# Mutating an antibody against an RNA polymerase alpha domain

The target is an RNA polymerase alpha subunit C-terminal domain-containing protein from Sphingobacterium.

Target sequence: MKEFEIDIYLEGVKTRINLRKMDYTSLRNLSLKLQRLLGDNRYIHELVLESDLFYFRQELSGKTVSALHKNGIITVADLMACSYGDLAAIGGLGNKSLSEISGFVKELGKWPIEF

Starting antibody Fv, with heavy chain (HC) and light chain (LC) each numbered sequentially: VH: QVHLVQSGSELKKPGASVKVSCKASGYTSYIRFYKWVRQAPGQGLEWMGWINTKTGKPAYAQGFTGRFVFSLDTSVDTAFLEISSLKTEDTGIYYCATNALERSSDPRYPYTTRPVWGRGTLVTVSS VL: QSVLTQPPSASGTPGQSVNISCSGSSSNIGSNYVYWYQQLPGTAPKLLIYRNDERPSGVPDRFSGSKSDTSASLAISGLRSEDEADYYCATHDSGTGTVLFGGGTKLTVL

Backbone model:
């Protein structure tokens, strides 16, 4: 079996996938979903940093992501570059949204920074 | 490493204008806000506000909503503070600041943000 | 513009401890994290304490912060001559949506 070929079993059915034949966006999204499913937060890959916050709607409410997007905070890296004061100054982020963001950034290994 | 380089000191007369620049160097892709802080001679720090680098939208603290304008030139990673109709009370040091996203050597926290301040620009307004 | 209230000066001798207070309200210190900045003469401010009581890498553990209700305190133990500086507290004000700084405390080490 080649280095980037994997067998996926779904309800007992085996499908072989070649990860090298997936486009970059698909690989990026798969990696993020696997990290979430397996609960492995020990490492933030550069691919995670470039991921759209829209992918993390289970940790960040839709209202929170929408407010961030409207203010040009699109990716995980964009969000991690903000302080608490920066985020509190933009519209649409109340205390609940700010708490969601704080917990999310902590899970990504960003801690401590000026908040 | 991100660094903020501010323009040199300015000596101005009342009624003139001044434009202070704040150029970012290093890994600037994740700079989200440029913040501005004033310090009058012998006084404490005074928050002026910030400008969002993605939207270009400024937010001004109370007291800075008139003669003070924040702007950007993102093609050269530079923020500007312009003060019009200068008054002697505008004399002070003007700092720009941002948060820099950096790789950390701590394996528990592979990325952190670090506050970065410019060295300040002295603006003197006297007749 | 609103400020947080700090004593204008504080002093101590080498080896002593000092506390610098910072008073605010429920809309700022009462609801938000407090930061402390150290400003050495002729330099830009440097972050000393964040999130009420946490230290950035490189800040000695003789600097500590605390918060209770609408007040915060910076404690400096084992005073050294290099601690002579201006110290500012800062926090977000939820009412105005802006950052407030304290008026600053000039620390003298005698």

Every structure and outcome here comes from computation, and no affinity has been measured.

## The third loops and the CDR-H1 patch

Round 1 takes the starting design as the reference and mutates HC Tyr109 to Asp, HC Thr113 to Ile, LC His92 to Arg and LC Gly97 to Ser. Tyr109 rests on target Gly109 and Lys110, Thr113 grazes target Met80, Pro112 and Ile113, and His92 meets target Ala88. Gly97 has no lasting contact.

These mutations leave the predicted hold looser. The binder's Ile113 settles against target Met80 and Pro112, and Arg92 still meets Ala88, but Asp109 only brushes target Arg42. HC Arg32 and Leu101 also lose contact with target Ala81 and Met80, respectively. The lost packing may outweigh what the isoleucine adds.

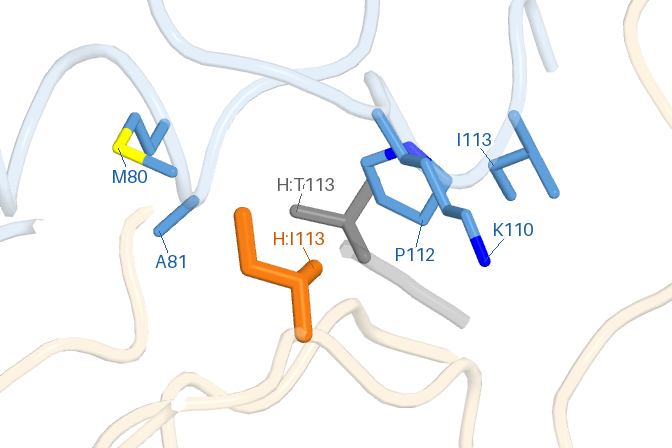
HC Thr113 to Ile near target Met80, Pro112 and Ile113, with the old side chain gray, the new one orange and target residues blue. The close-ups each come from a single predicted structure, whose polar contacts are dashed; the text counts only contacts that most of the models share.

Round 2 mutates HC Phe33 to Tyr, HC Asn99 to Thr, LC Tyr33 to Ile and LC Gly97 to Phe. Phe33 lies against target Cys82, Asp86 and Ile90, and Asn99 hydrogen-bonds to that same aspartate. Neither LC residue holds a steady contact.

Predicted binding drops, and the complex cannot be placed reliably. Disturbing two partners of Asp86 at once is a plausible cause, though the LC mutations could contribute.

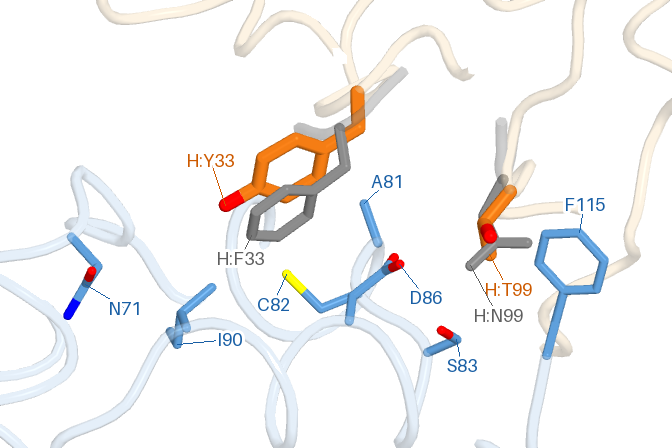
HC Phe33 to Tyr and HC Asn99 to Thr, with target Cys82, Asp86 and Ile90.

Round 3 mutates HC Asn99 to Gly, HC Leu101 to Gln, HC Pro115 to Glu and LC Tyr35 to Leu. Asn99 bonds to target Asp86, and Leu101 covers target Ala77 and Met80. Pro115 and Tyr35 both touch target Glu114, with Tyr35 also reaching target Phe115.

The binder bearing this set is predicted to stick far worse than the reference. No dependable pose emerges, but glycine cannot make the side-chain hydrogen bond, and polar glutamine probably suits a greasy patch less well than leucine.

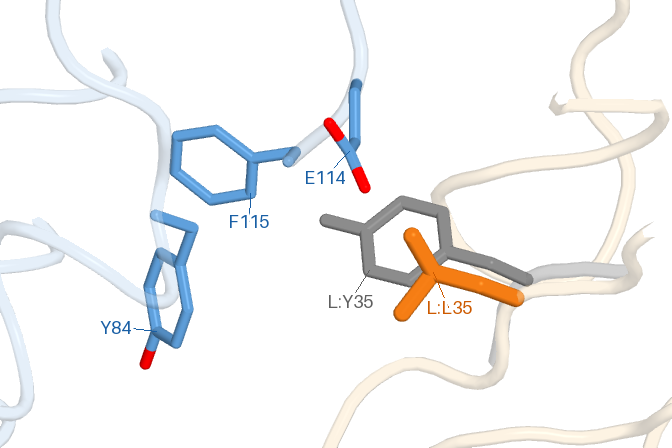
LC Tyr35 to Leu, with the variant overlaid on the earlier pose, beside target Tyr84, Glu114 and Phe115.

Round 4 mutates HC Phe33 to Val and HC Tyr109 to Phe. The first covers target Cys82, Asp86 and Ile90, and the second meets target Gly109 and Lys110.

This variant is dropped, with weaker predicted binding and an uncertain pose. Both tyrosine and valine at HC 33 have now appeared in losing variants, which hints at a close fit for phenylalanine, although neither was tried alone.

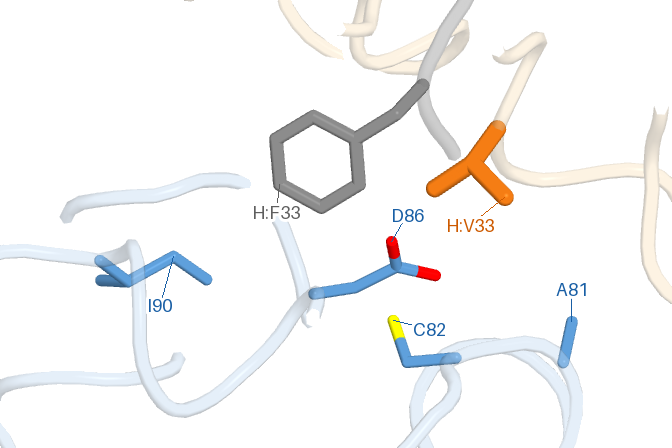
HC Phe33 to Val, with target Ala81, Cys82, Asp86 and Ile90.

## CDR-H3 and the target's helices

Round 5 mutates HC Asn99 to Ser, HC Tyr109 to Gly, HC Tyr111 to Asn and LC Tyr50 to Gln. Asn99 and Tyr109 have the contacts already described. Tyr111 leans on target Ile44 and Leu49 and hydrogen-bonds to Glu46, while Tyr50 lies against target Pro112 and Ile113.

The predicted outcome is a large loss, with no trustworthy pose to inspect. Removing three aromatic rings probably strips away too much packing surface.

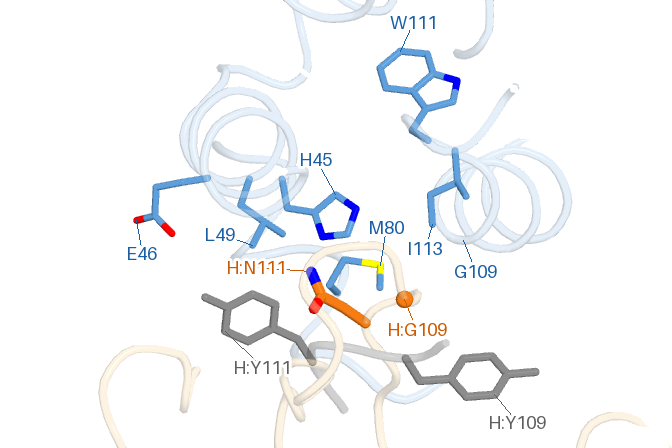
HC Tyr111 to Asn and HC Tyr109 to Gly, with target His45, Glu46, Leu49 and Gly109.

Round 6 mutates HC Arg32 to Gln, HC Pro110 to Tyr, HC Pro115 to Phe and LC Tyr35 to Asp. Arg32 lies across target Asp78, Ala81 and Cys82, and Pro110 skims target Ile44. Pro115 and Tyr35 meet the target's tail at Glu114, and Tyr35 at its Phe115 too.

The predicted hold is tighter, and this design becomes the reference. The antibody shifts its position. Gln32 hydrogen-bonds to the backbone of target Asn71 and Gly72 and nestles against Ile73 and Cys82, while Tyr110 meets target Asn41, Arg42 and His45. HC Lys54 gains a salt bridge to target Asp78. The new HC Phe115 and LC Asp35 make no steady contact.

Glutamine's amide can both donate and accept hydrogen bonds, which should suit an exposed loop backbone. Still, the gain belongs to the four mutations together.

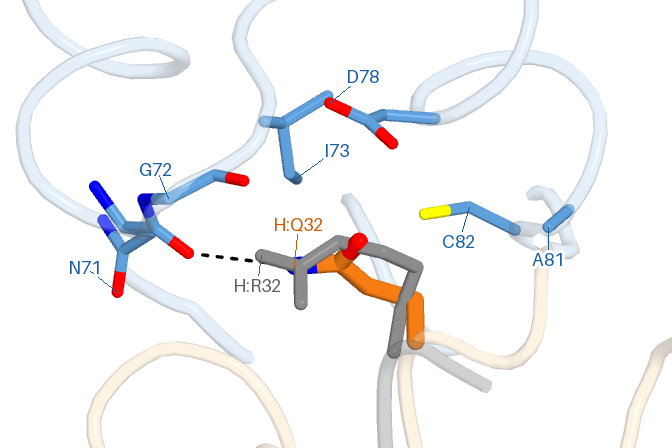
HC Arg32 to Gln, with target Asn71, Gly72, Ile73, Asp78 and Cys82.

## Around target Gly72 and Asp86

Round 7 mutates HC Gln32 back to Arg and HC Lys54 to Thr. Gln32 holds the target backbone at Asn71 and Gly72, and Lys54 touches Gly72 while pairing with target Asp78.

Predicted binding drops sharply, and the pose becomes uncertain. Threonine cannot form the salt bridge, and arginine may not fit where glutamine sat. The pair seems important, but their shares cannot be separated.

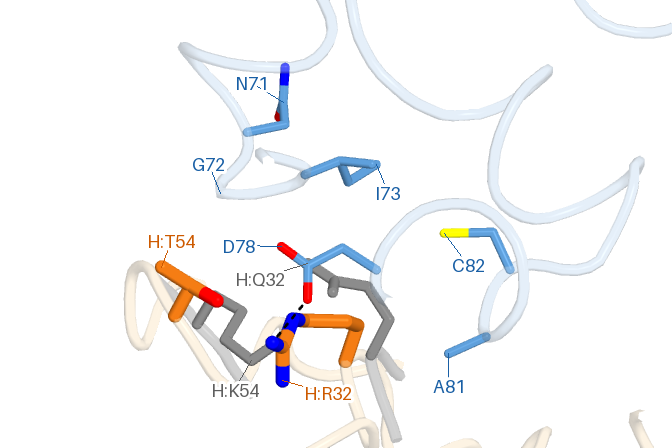
HC Gln32 to Arg and HC Lys54 to Thr, with target Asn71, Gly72 and Asp78.

Round 8 makes one mutation, LC His92 to Arg. The histidine now rests on target Ala88 and Ala89.

The binder bearing it is predicted to stick better and becomes the reference. Arg92 forms a salt bridge with target Asp86, hydrogen-bonds to the Gly85 backbone and lies along Gly85 and Ala89. Elsewhere, HC Gln32 loses its bond to target Gly72, and a like-charge approach between HC Arg103 and target Arg42 disappears.

Arginine's reach and positive charge probably explain the gain. In round 1 it only touched Ala88, so its value appears to depend on the pose and the surrounding residues.

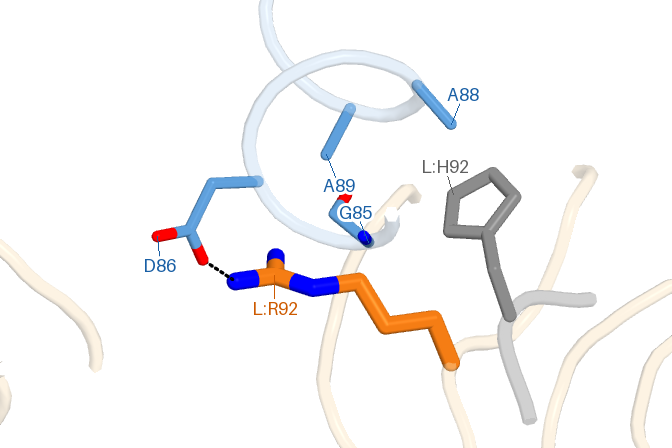
LC His92 to Arg, with target Gly85, Asp86, Ala88 and Ala89.

## The CDR-H3 tip

Round 9 mutates HC Tyr110 back to Pro and LC Thr98 to Val. Tyr110 sits against target Arg42 and His45 and shares a backbone hydrogen bond with target Pro112. Thr98 has no regular partner on the target.

This variant is a keeper, with better predicted binding, and both mutations enter the reference. Pro110 retains only the His45 contact, and Val98 makes none. However, HC Arg103 forms a salt bridge with target Glu46, and HC Tyr111 picks up His45. Proline may shape the loop to present these neighbors better, though an indirect effect of the valine is possible.

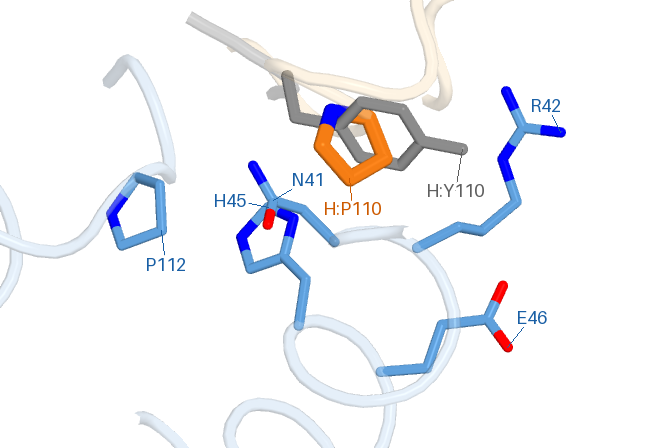
HC Tyr110 to Pro, with target Arg42, His45, Glu46 and Pro112.

Round 10 mutates HC Pro107 to Ser, at a position that just brushes target Asn41.

The predicted outcome is essentially no change, so the reference stays. Serine makes no lasting contact, suggesting that the proline's light touch adds little.

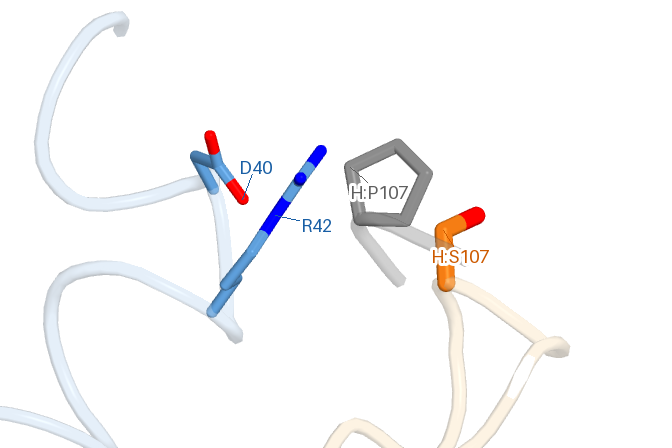
HC Pro107 to Ser, with target Asp40 and Arg42.

## The rim and center of the interface

Round 11 mutates HC Tyr30 to Ser, HC Thr55 to Glu, HC Tyr109 to Asp and HC Thr112 to Val. Tyr30 meets target Ala77, and Thr55 meets target Asn71. Tyr109 now covers target Pro112 and Glu114, which Thr112 also grazes.

The set leaves the predicted hold much looser. Ser30 still reaches Ala77, but Glu55 and Val112 have no steady contact, and Asp109 only skims target Ile113. HC Gln32 trades its bond to target Asn71 for one to Asp78, while HC Phe33 loses its packing on target Cys82 and HC Tyr111 its packing on Glu46. The damage looks widespread, and adding acids near an already acidic surface may contribute.

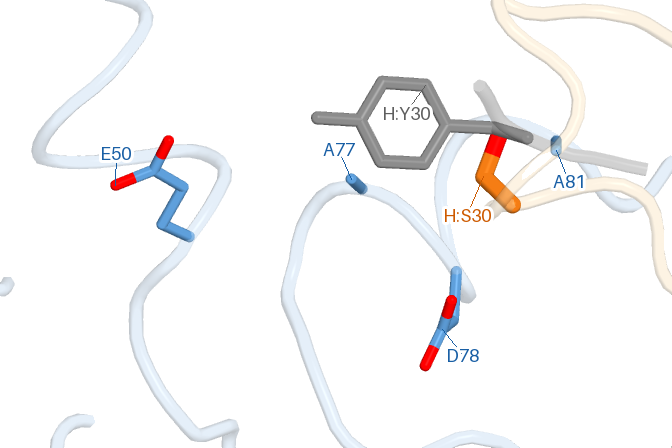
HC Tyr30 to Ser, with target Glu50, Ala77, Asp78 and Ala81.

Round 12 mutates HC Asn99 to Trp. In the current reference, the asparagine only lightly touches target Ala81, Ser83 and Asp86.

Predicted binding drops, even though tryptophan presses against target Ala81, Cys82, Ser83 and Glu114. Target Asp86 loses both its salt bridge with LC Arg92 and its packing with HC Trp50, and those interactions appear to be worth more than the added surface. Smaller residues here also appeared in losing variants, so size may not be the whole story.

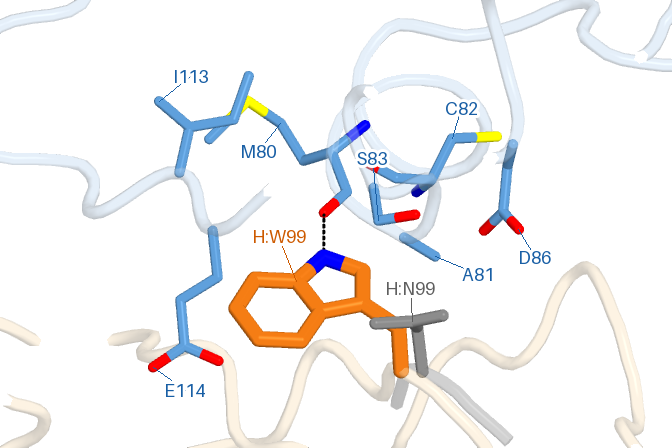
HC Asn99 to Trp, with target Ala81, Cys82, Ser83, Asp86 and Glu114.

Round 13 mutates HC Asp106 to Thr, HC Tyr109 to Phe, LC Tyr33 to Phe and LC Arg92 to Tyr. Asp106 has no steady contact, and Tyr109 covers target Pro112 and Glu114. Tyr33 now meets target Tyr84, and Arg92 holds target Gly85 and Asp86.

This binder is predicted to stick far worse than the reference. LC Phe33 keeps the Tyr84 contact, but HC Thr106 and Phe109 have no steady partners. Tyr92 rests on target Ala88 and Ala89 without either of arginine's polar bonds, and HC Trp50 comes off Asp86. Given round 8, losing the arginine is probably part of the cause.

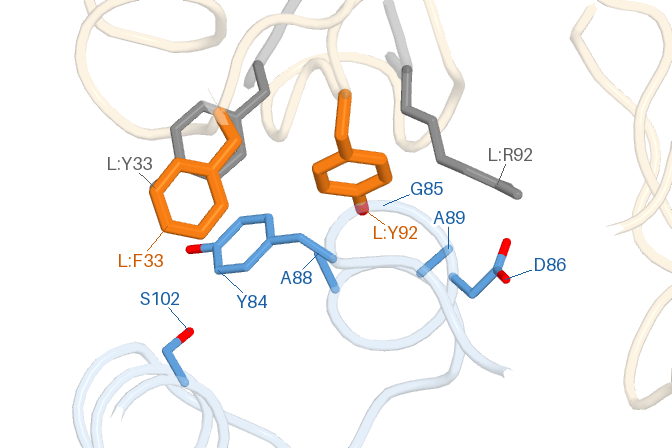
LC Arg92 to Tyr and LC Tyr33 to Phe, with target Tyr84, Gly85, Asp86, Ala88 and Ala89.

Round 14 mutates HC Tyr30 to Lys, HC Gln32 to Leu, HC Trp50 to Asn and LC Arg92 to Gly. Tyr30 touches target Ala77, and Gln32 bonds to the target's Asn71 backbone. Trp50 covers target Asp86, Ala89 and Ile90, and Arg92 pairs with that aspartate.

This variant is dropped, with far weaker predicted binding. The pose shifts, and Lys30 forms a salt bridge with target Asp78 as HC Lys54 loses its own. Leu32 lies on target Asp78 and Cys82, Asn50 hydrogen-bonds to Asp86, and Gly92 loses contact. The new bonds apparently cannot replace the backbone anchors, the arginine's charge and the tryptophan's broad face.

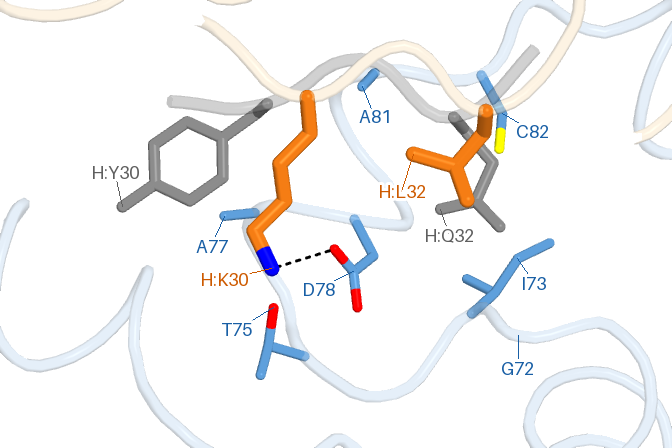
HC Gln32 to Leu and HC Tyr30 to Lys, with target Ile73, Ala77, Asp78 and Cys82.

## What this target wants

The best design comes from round 9, with a confidently modelled interface and far better predicted binding than the start. It carries HC Gln32 and Phe115 and LC Asp35, Arg92 and Val98.

Final sequence: VH: QVHLVQSGSELKKPGASVKVSCKASGYTSYIQFYKWVRQAPGQGLEWMGWINTKTGKPAYAQGFTGRFVFSLDTSVDTAFLEISSLKTEDTGIYYCATNALERSSDPRYPYTTRFVWGRGTLVTVSS VL: QSVLTQPPSASGTPGQSVNISCSGSSSNIGSNYVDWYQQLPGTAPKLLIYRNDERPSGVPDRFSGSKSDTSASLAISGLRSEDEADYYCATRDSGTGVVLFGGGTKLTVL

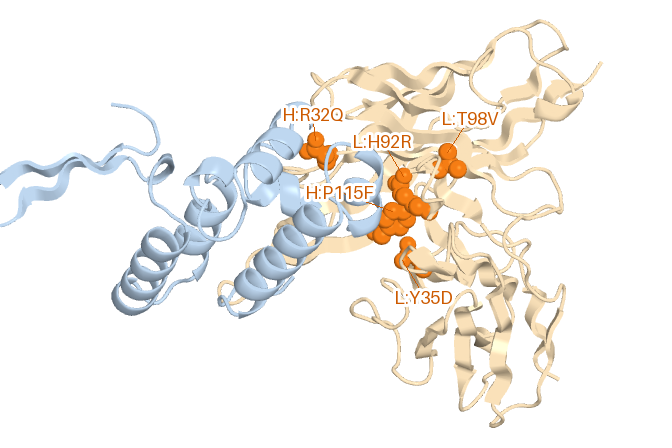
The whole final complex, with the target pale blue, the binder pale orange and side chains that differ from the start as orange spheres.

The predictions favor positive side chains facing the target's acids: LC Arg92 and HC Lys35 at Asp86, HC Lys54 at Asp78, and HC Arg103 at Glu46. Of these, only Arg92 was tested alone. They also favor amides at HC 32 and 52 that bond to the backbone of target Asn71.

The favored packing comes from HC Phe33 and Trp50 over target Ile90 and its neighbors, HC Leu101 on target Leu49, Ala77, Met80 and Ala81, and HC Tyr111 along target His45, Glu46 and Leu49. Beside that tyrosine, the preferred design keeps HC Tyr109 and Pro110, while HC 107 tolerates serine.

The predictions argue against tryptophan at HC 99 and, less directly, against stripping the interface's aromatic rings or adding acids at HC 55 and 109. Above all, they disfavor extra contact gained at the expense of the network around target Asp86.